Our target was the protein component of ribonuclease P from Actinomycetota, part of the enzyme that trims precursor tRNAs. The site was an exposed strand edge beside a helix rich in arginine and lysine.

The target sequence: MVRFTALNKKNDFFRLKKETNCFTEKGLRVYIEKNQEKVSRLGISISSKQTTAVERNKFKRRIKEAVRGLEDKESFDIYIIGSKKNLNLKILEIQKIISSHPKLIKK

We began with this 94-residue minibinder: GEEEELKLLSLKEIKIALKAAAKALAKSKEKFFRKSVDFYVKDEDAVDEADKVIDKLAKKYPGVEFTATYWEDEDKPYYEIFVILFKEDEEDEE

A model of the two together, with the target as the first chain:
């Protein structure tokens, strides 16, 4: 059995959720930080306020597809906070927002 | 052990843990009091079931907001769910 993280993701969550990692577009808050692993990690946070499990599941899957569509040569920790206001974003819209994050722009 | 390790929870255990956290928060008179529950589940179906539990509890405790974070590694055989519970006192910025 292979274990890929010995760290509690709660600790990674606090580390990642710093203002310097944050980019917001269309109400979607995106935190990104380069990691030292060989794989990218994805966290998705959605409030229960005014949302349903079906809506959250669909949105979560759209985020997963958008992240899989990114062309990255480096490994990143990506944390995304969604809300009712952005549950209708489509995969390509989400991907463009994430790709606009300063940590993913090569400058 | 003394180190905190996340547990793989069954649906029954998920219901118990989240309900206990929600009940404790609903009884609290402290402003901005928060509870958290952090656990693993074995597959995406279990993630979906945890979401359904959250929906039921949010209806039962309408003053409690749940923010669930779902962690997935590309090569891990299980999923981590980290849930923060807090009372709704302010405009939603999170």
């Amino acid at each position: 059995m292979v274990r890929f993280t010995a760290l509690n993701k709660k600790n990674d969550f606090f580390r990642l959720k710093k203002e310097t990692n944050c980019f917001t577009e269309k109400g979607l808050r995106v935190y990104i930080e380069k990691n030292q692993e060989k794989v990218s990690r994805l966290g998705i946070s959605i409030s229960s306020k005014q949302t349903t499990a079906v809506e959250r599941n669909k949105f979560k899957r759209r985020i997963k597809e958008a992240v899989r569509g990114l062309e990255d040569k480096e490994s990143f920790d990506i944390y995304i906070i969604g809300s009712k206001k952005n549950l209708n974003l489509k995969i390509l819209e989400i991907q463009k927002i994430i790709s606009s994050h300063p940590k993913l722009i090569k400058k | 052990g003394e180190e905190e390790e996340l547990k793989l929870l069954s649906l029954k255990e998920i219901k118990i843990a989240l309900k206990a956290a929600a009940k404790a928060l609903a009884k609290s008179k402290e402003k901005f009091f928060r509870k958290s529950v952090d656990f693993y589940v074995k597959d995406e179906d279990a993630v979906d079931e945890a979401d359904k539990v959250i929906d039921k509890l949010a209806k039962k405790y309408p003053g409690v907001e749940f923010t669930a974070t779902y962690w997935e590694d590309e090569d891990k055989p299980y999923y981590e769910i980290f849930v923060i519970l807090f009372k709704e006192d302010e405009e939603d910025e999170e």

Every structure and binding effect you'll meet was computed; none was measured.

In the starting model, the binder's second strand paired with the target's edge, from target Leu42 to Ser48. Alongside it, the binder's second helix offered Glu44, Asp48, Asp51 and Asp55 to the target's basic helix. Each mutant was made from the best design so far, the current lead, and compared with it.

## Mutant 1

The binder carrying Y70G and E72D was predicted to underperform the current lead, and had no reliable pose. Binder Tyr70 had rested against target Lys60, while Glu72 formed a salt bridge with target Lys64. Glycine removes the ring and favors strands poorly, and aspartate shortens the acid's reach, so either substitution could have hurt.

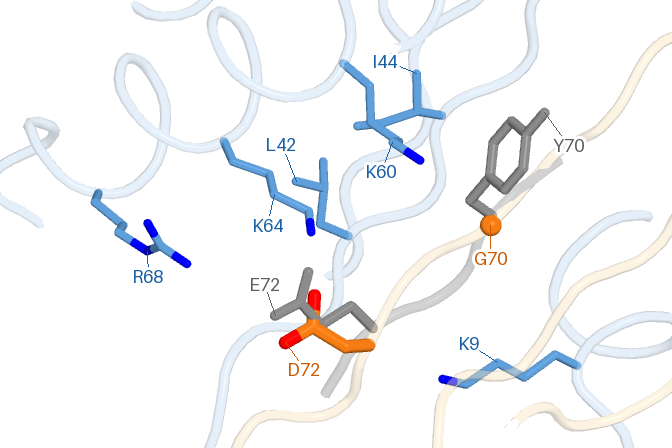
Y70G and E72D overlaid on the earlier pose, with old side chains gray, new ones orange, and target residues, including Lys60 and Lys64, blue. Only one of the repeated predictions is pictured each time, with dashes for its possible hydrogen bonds; some don't hold up in repeat predictions, and the text doesn't count them.

## Mutant 2

K52V with E94M was flagged as leaving predicted affinity about the same. Valine, like lysine, only grazed target Ala53, and binder position 94 had no lasting contact either way. We kept the current lead.

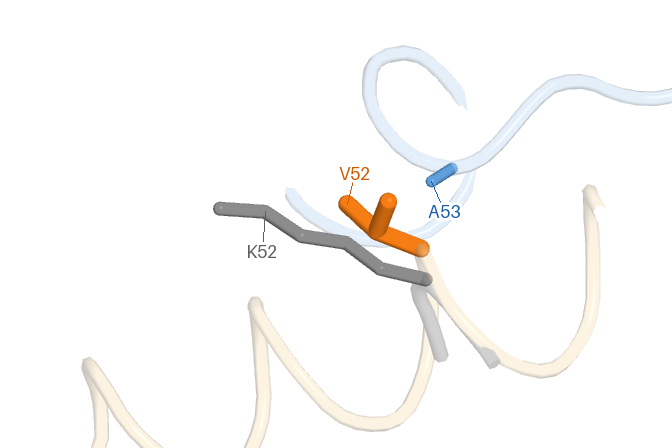
K52V beside target Ala53.

## Mutant 3

Following D55M and W71F, the target was expected to be bound less well. Binder Asp55 had hydrogen-bonded to the backbone of target Ala53 and paired with target Arg56, neither of which methionine can readily mimic. Binder Trp71 had covered a patch including target Phe13, Leu42 and Tyr79. With no dependable pose and two substitutions, the cause stayed open.

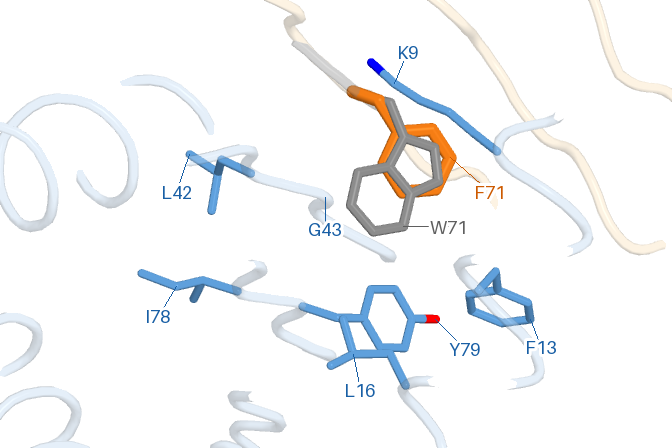
W71F overlaid on the earlier pose, near target Phe13, Leu42 and Tyr79.

## Mutant 4

The modelled interface after D73G and D75N was about as stable as before. These binder loop residues gave up a salt bridge to target Lys9 and contacts with target Arg41 and Val39, and the pose shifted. That suggested the loop's acids were dispensable, but neither substitution was kept.

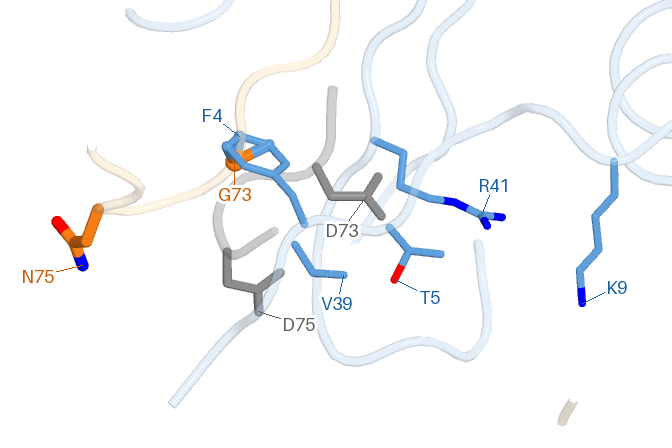
D73G and D75N near target Lys9, Val39 and Arg41.

## Mutant 5

As a variant of the current lead, E65K with W71H was a far weaker predicted binder, with no trustworthy pose. Binder Glu65 had hydrogen-bonded to target Ser47 and lain against target Lys49, which a lysine might repel. Histidine, meanwhile, offered a smaller, more polar ring to the patch around target Phe13.

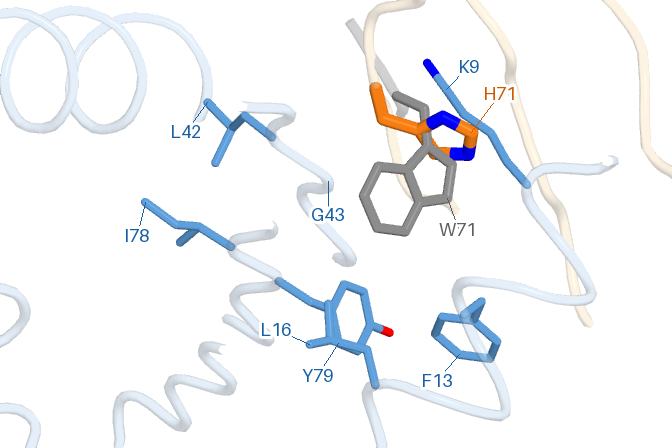
W71H overlaid on the earlier pose, near target Phe13, Leu42 and Tyr79.

## Mutant 6

Carrying A58N and T69H, the binder fell short of the current lead in predicted binding. Binder Thr69 had hydrogen-bonded to target Ser45 and touched target Tyr79, while Ala58 just brushed target Ser48. Larger side chains may have fitted poorly, though the pose was too uncertain to tell.

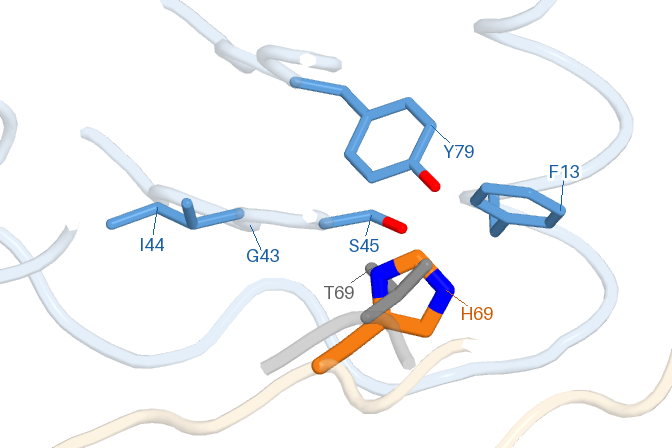
T69H near target Ser45 and Tyr79.

## Mutant 7

K76Y with E80F registered as no real change in computed affinity. Replacing binder Lys76 removed a like charge near target Lys9, but Phe80 hardly reached target Leu7. The pose also shifted, costing binder Glu72 its backbone pairing with target Leu42. Perhaps gains and losses cancelled; the current lead stayed.

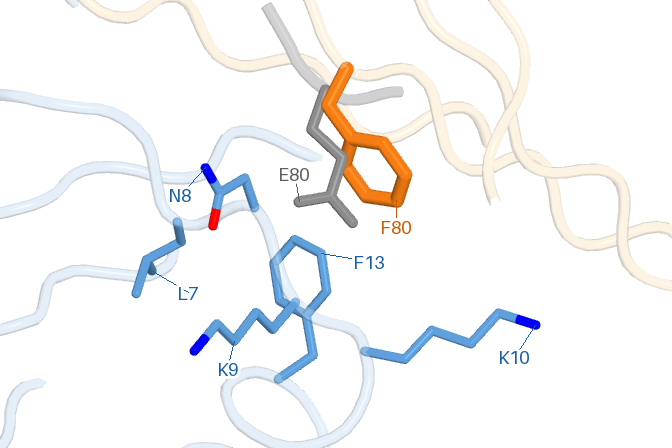
E80F near target Leu7 and Lys9.

## Mutant 8

Following D55A and D92Q, the target was predicted to be held more weakly, and no clear pose emerged. Binder Asp92 had made no persistent contact, so suspicion fell on Asp55. Both mutants lacking that acid had lost ground, consistent with a need for its bonds to target Ala53 and Arg56.

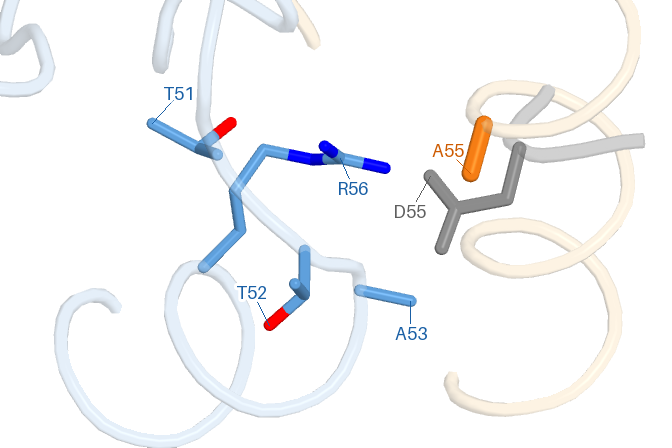
D55A near target Thr52, Ala53 and Arg56.

## Mutant 9

With D38W and E88W, the interface was modelled as less stable. Binder Asp38 had sat at the fringe of target Lys10, and Glu88 against target Lys49. Trading acids for bulky rings plausibly weakened attraction to this basic surface, although there was no reliable pose to check.

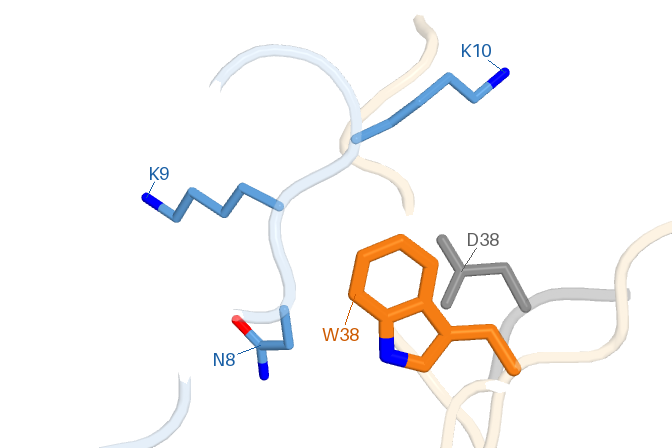
D38W near target Asn8, Lys9 and Lys10.

## Mutant 10

The mutant with K52Y and W71F was a stronger predicted binder, and became the current lead. Where binder Lys52 had only skimmed target Ala53, tyrosine lay against both Ala53 and Val54, small nonpolar residues well suited to a ring. Binder Phe71 kept target Phe13 and Gly43, exchanging tryptophan's other partners for Ala6, Leu7 and Asn8.

Remember that valine at 52 had added no such packing, and that W71F had lost ground alongside D55M. Tyrosine's reach was an attractive explanation, but neither substitution was tested alone.

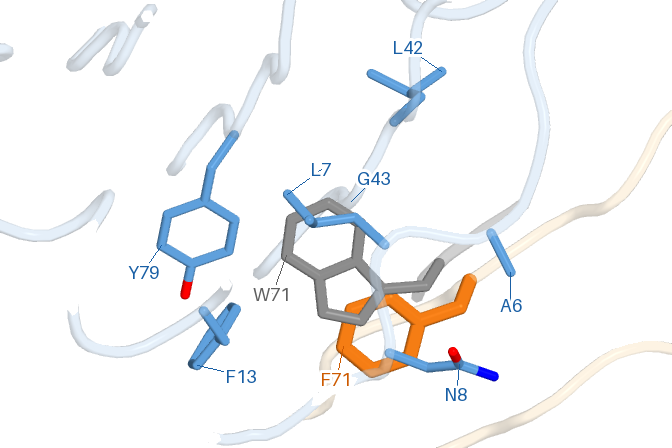
W71F among target Ala6, Leu7, Asn8 and Phe13.

## Mutant 11

The binder carrying I54R and F71Y was predicted to underperform the current lead by a wide margin, without a credible pose. Binder Ile54 had lain just within reach of target Arg56, so arginine risked repulsion. Tyrosine added a hydroxyl near target Leu7 and Phe13, where it may have lacked a partner.

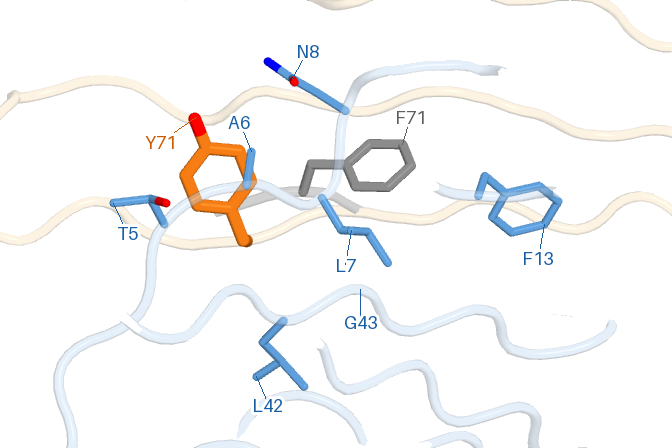
F71Y near target Ala6, Leu7 and Phe13.

## Mutant 12

F66N with E90Q was flagged for a large loss of predicted affinity. Binder Glu90 had no stable contact, whereas Phe66 had bonded through its backbone to target Ser48. Asparagine has the same backbone atoms but favors strands less, so it may have loosened the pairing. The mutant could not be placed with confidence.

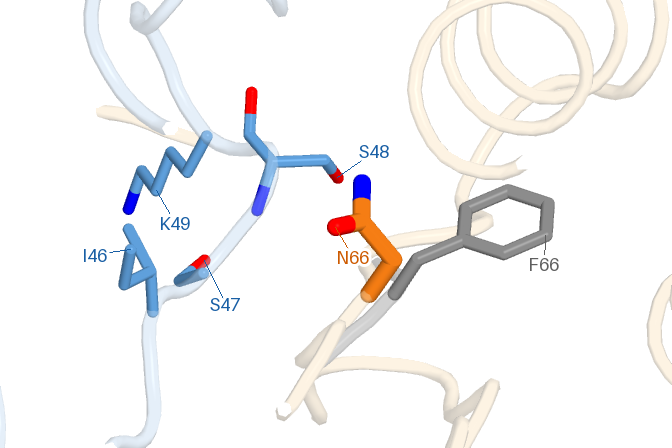
F66N overlaid on the earlier pose, near target Ser47, Ser48 and Lys49.

## Mutant 13

Following Y52M and F71Q, the target was expected to be bound far less well, and the pose was unresolved. Two binder rings went at once, one from target Ala53 and Val54, the other from the patch around target Phe13. Flexible replacements probably covered those surfaces poorly, though we couldn't apportion the loss.

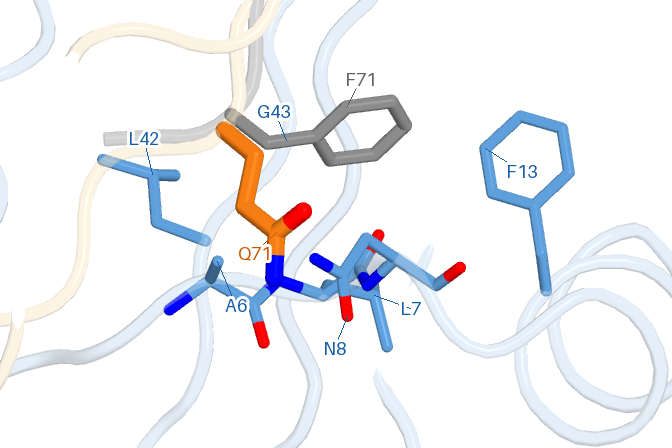
F71Q overlaid on the earlier pose, near target Leu7 and Phe13.

## Mutant 14

The computed interface after D51L and E90V was less stable. Binder Leu51 kept a backbone hydrogen bond with target Arg56 and leaned against it, but aspartate's salt bridges to target Arg56 and Lys60 were gone. Binder position 90 still made no regular contact, so the missing charge at 51 was the likelier cause.

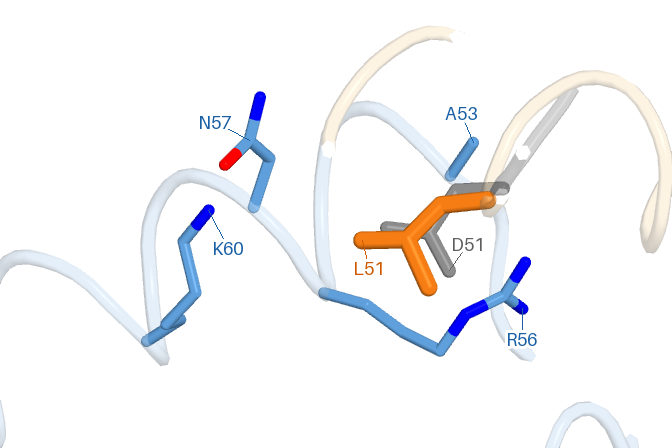
D51L near target Arg56, Asn57 and Lys60.

## Mutant 15

As a variant of the current lead, T67I with E72Y was a far stronger predicted binder, and both substitutions were carried forward. Binder Ile67 settled against target Ser47, which threonine had scarcely touched. Binder Tyr72 gave up glutamate's salt bridge with target Lys64 but packed against Leu42, Ile44 and Lys64, and its backbone partner switched from target Ala6 to Leu42.

Notice that lysine has a long nonpolar stem on which a ring can rest. Both new residues also favor strands, so better packing and a firmer strand may each have contributed.

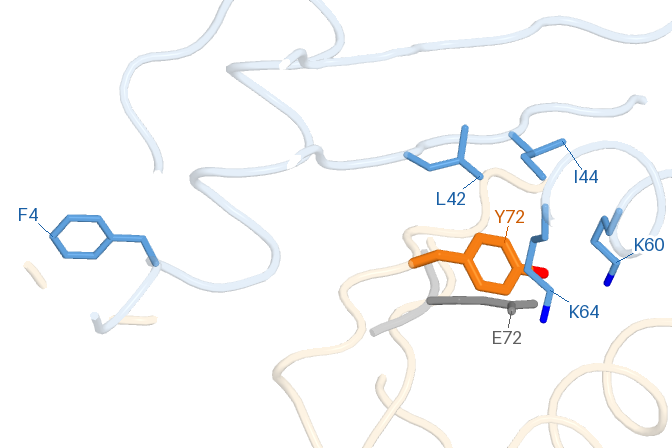
E72Y among target Leu42, Ile44 and Lys64.

## Mutant 16

Carrying V47S and A68M, the binder outperformed the current lead in predicted binding, and replaced it. Binder Ser47 hydrogen-bonded to target Lys60, which valine had merely brushed. Binder Met68 kept alanine's backbone pairing with target Ile46 and reached target Ser48 and Arg56.

Nearby, binder Tyr70 gained packing against target Ile44 and Ile46, while binder Asp51 and Ile67 lost some of theirs. The new hydrogen bond, the longer side chain, or both could have explained the gain.

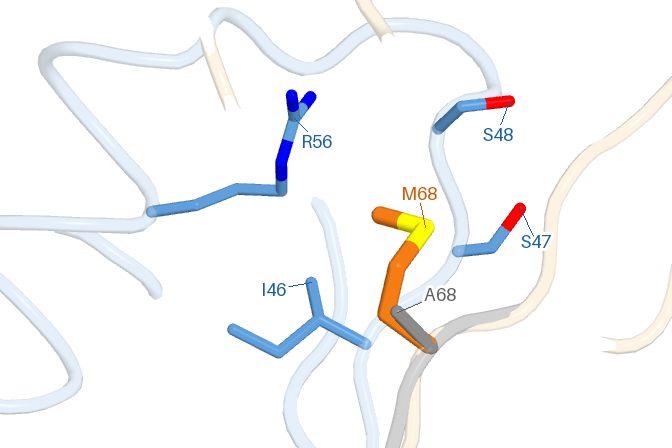
A68M near target Ile46, Ser48 and Arg56.

## Mutant 17

A58Q with E94Q came back as roughly neutral for predicted affinity. Binder Gln58 hydrogen-bonded to target Ser48 and touched Lys49, going beyond alanine's glancing contact, while binder position 94 stayed unengaged. The contacts didn't explain why no gain followed, and neither substitution was kept.

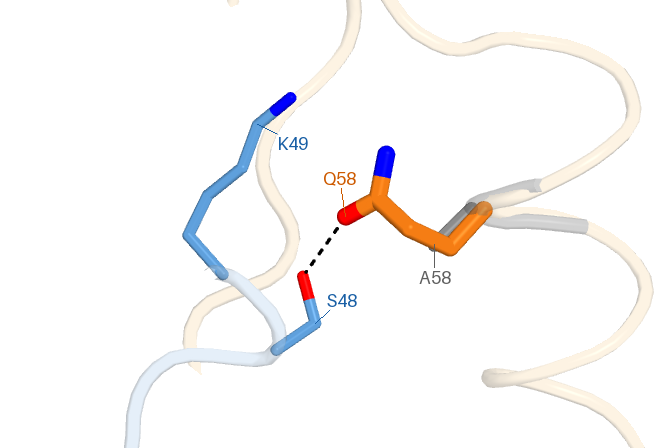
A58Q beside target Ser48 and Lys49.

## What the target wanted

So the best design was mutant 16, predicted to bind far better than the start, with a confidently modelled interface. It carried V47S, K52Y, T67I, A68M, W71F and E72Y.

Its sequence: GEEEELKLLSLKEIKIALKAAAKALAKSKEKFFRKSVDFYVKDEDASDEADYVIDKLAKKYPGVEFIMTYFYDEDKPYYEIFVILFKEDEEDEE

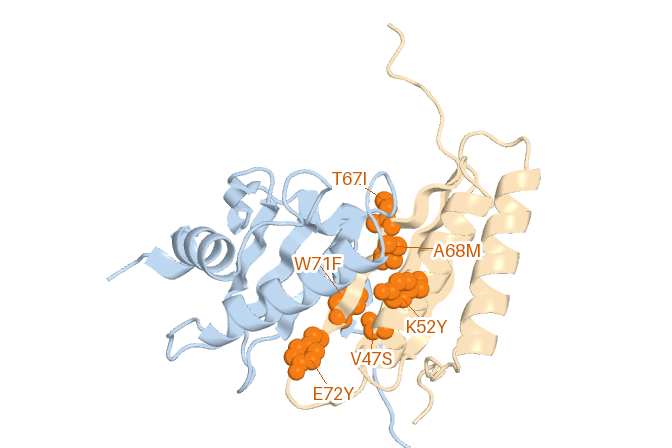
The final complex, with the target pale blue, the binder pale orange, and side chains that differ from the start as orange spheres.

What should you take away? First, the predictions favored a binder strand paired with the target's edge through positions 66, 68, 70 and 72. These carried substantial side chains: phenylalanine, methionine and two tyrosines, with Tyr72 also hydrogen-bonding to target Arg68 in the final model. Binder Glu65 and Thr69 supplied hydrogen bonds to the target's serines.

Second, they favored an acidic helix, with binder positions 44, 48, 51 and 55 facing target Arg56, Lys60, Arg61 and Lys64, although 44 and 48 were never varied. A small hydroxyl at binder position 47 and an aromatic ring at 52 completed that face. At 71, phenylalanine or tryptophan looked safest, though Phe71 held no steady contact in the final model.

Because substitutions came in pairs, these preferences remained inferences. With that caution, the predictions argued against stripping the binder's acids at 51 or 55, placing positive charges at 54 or 65, putting more polar side chains at 71, or introducing poor strand formers at 66 or 70.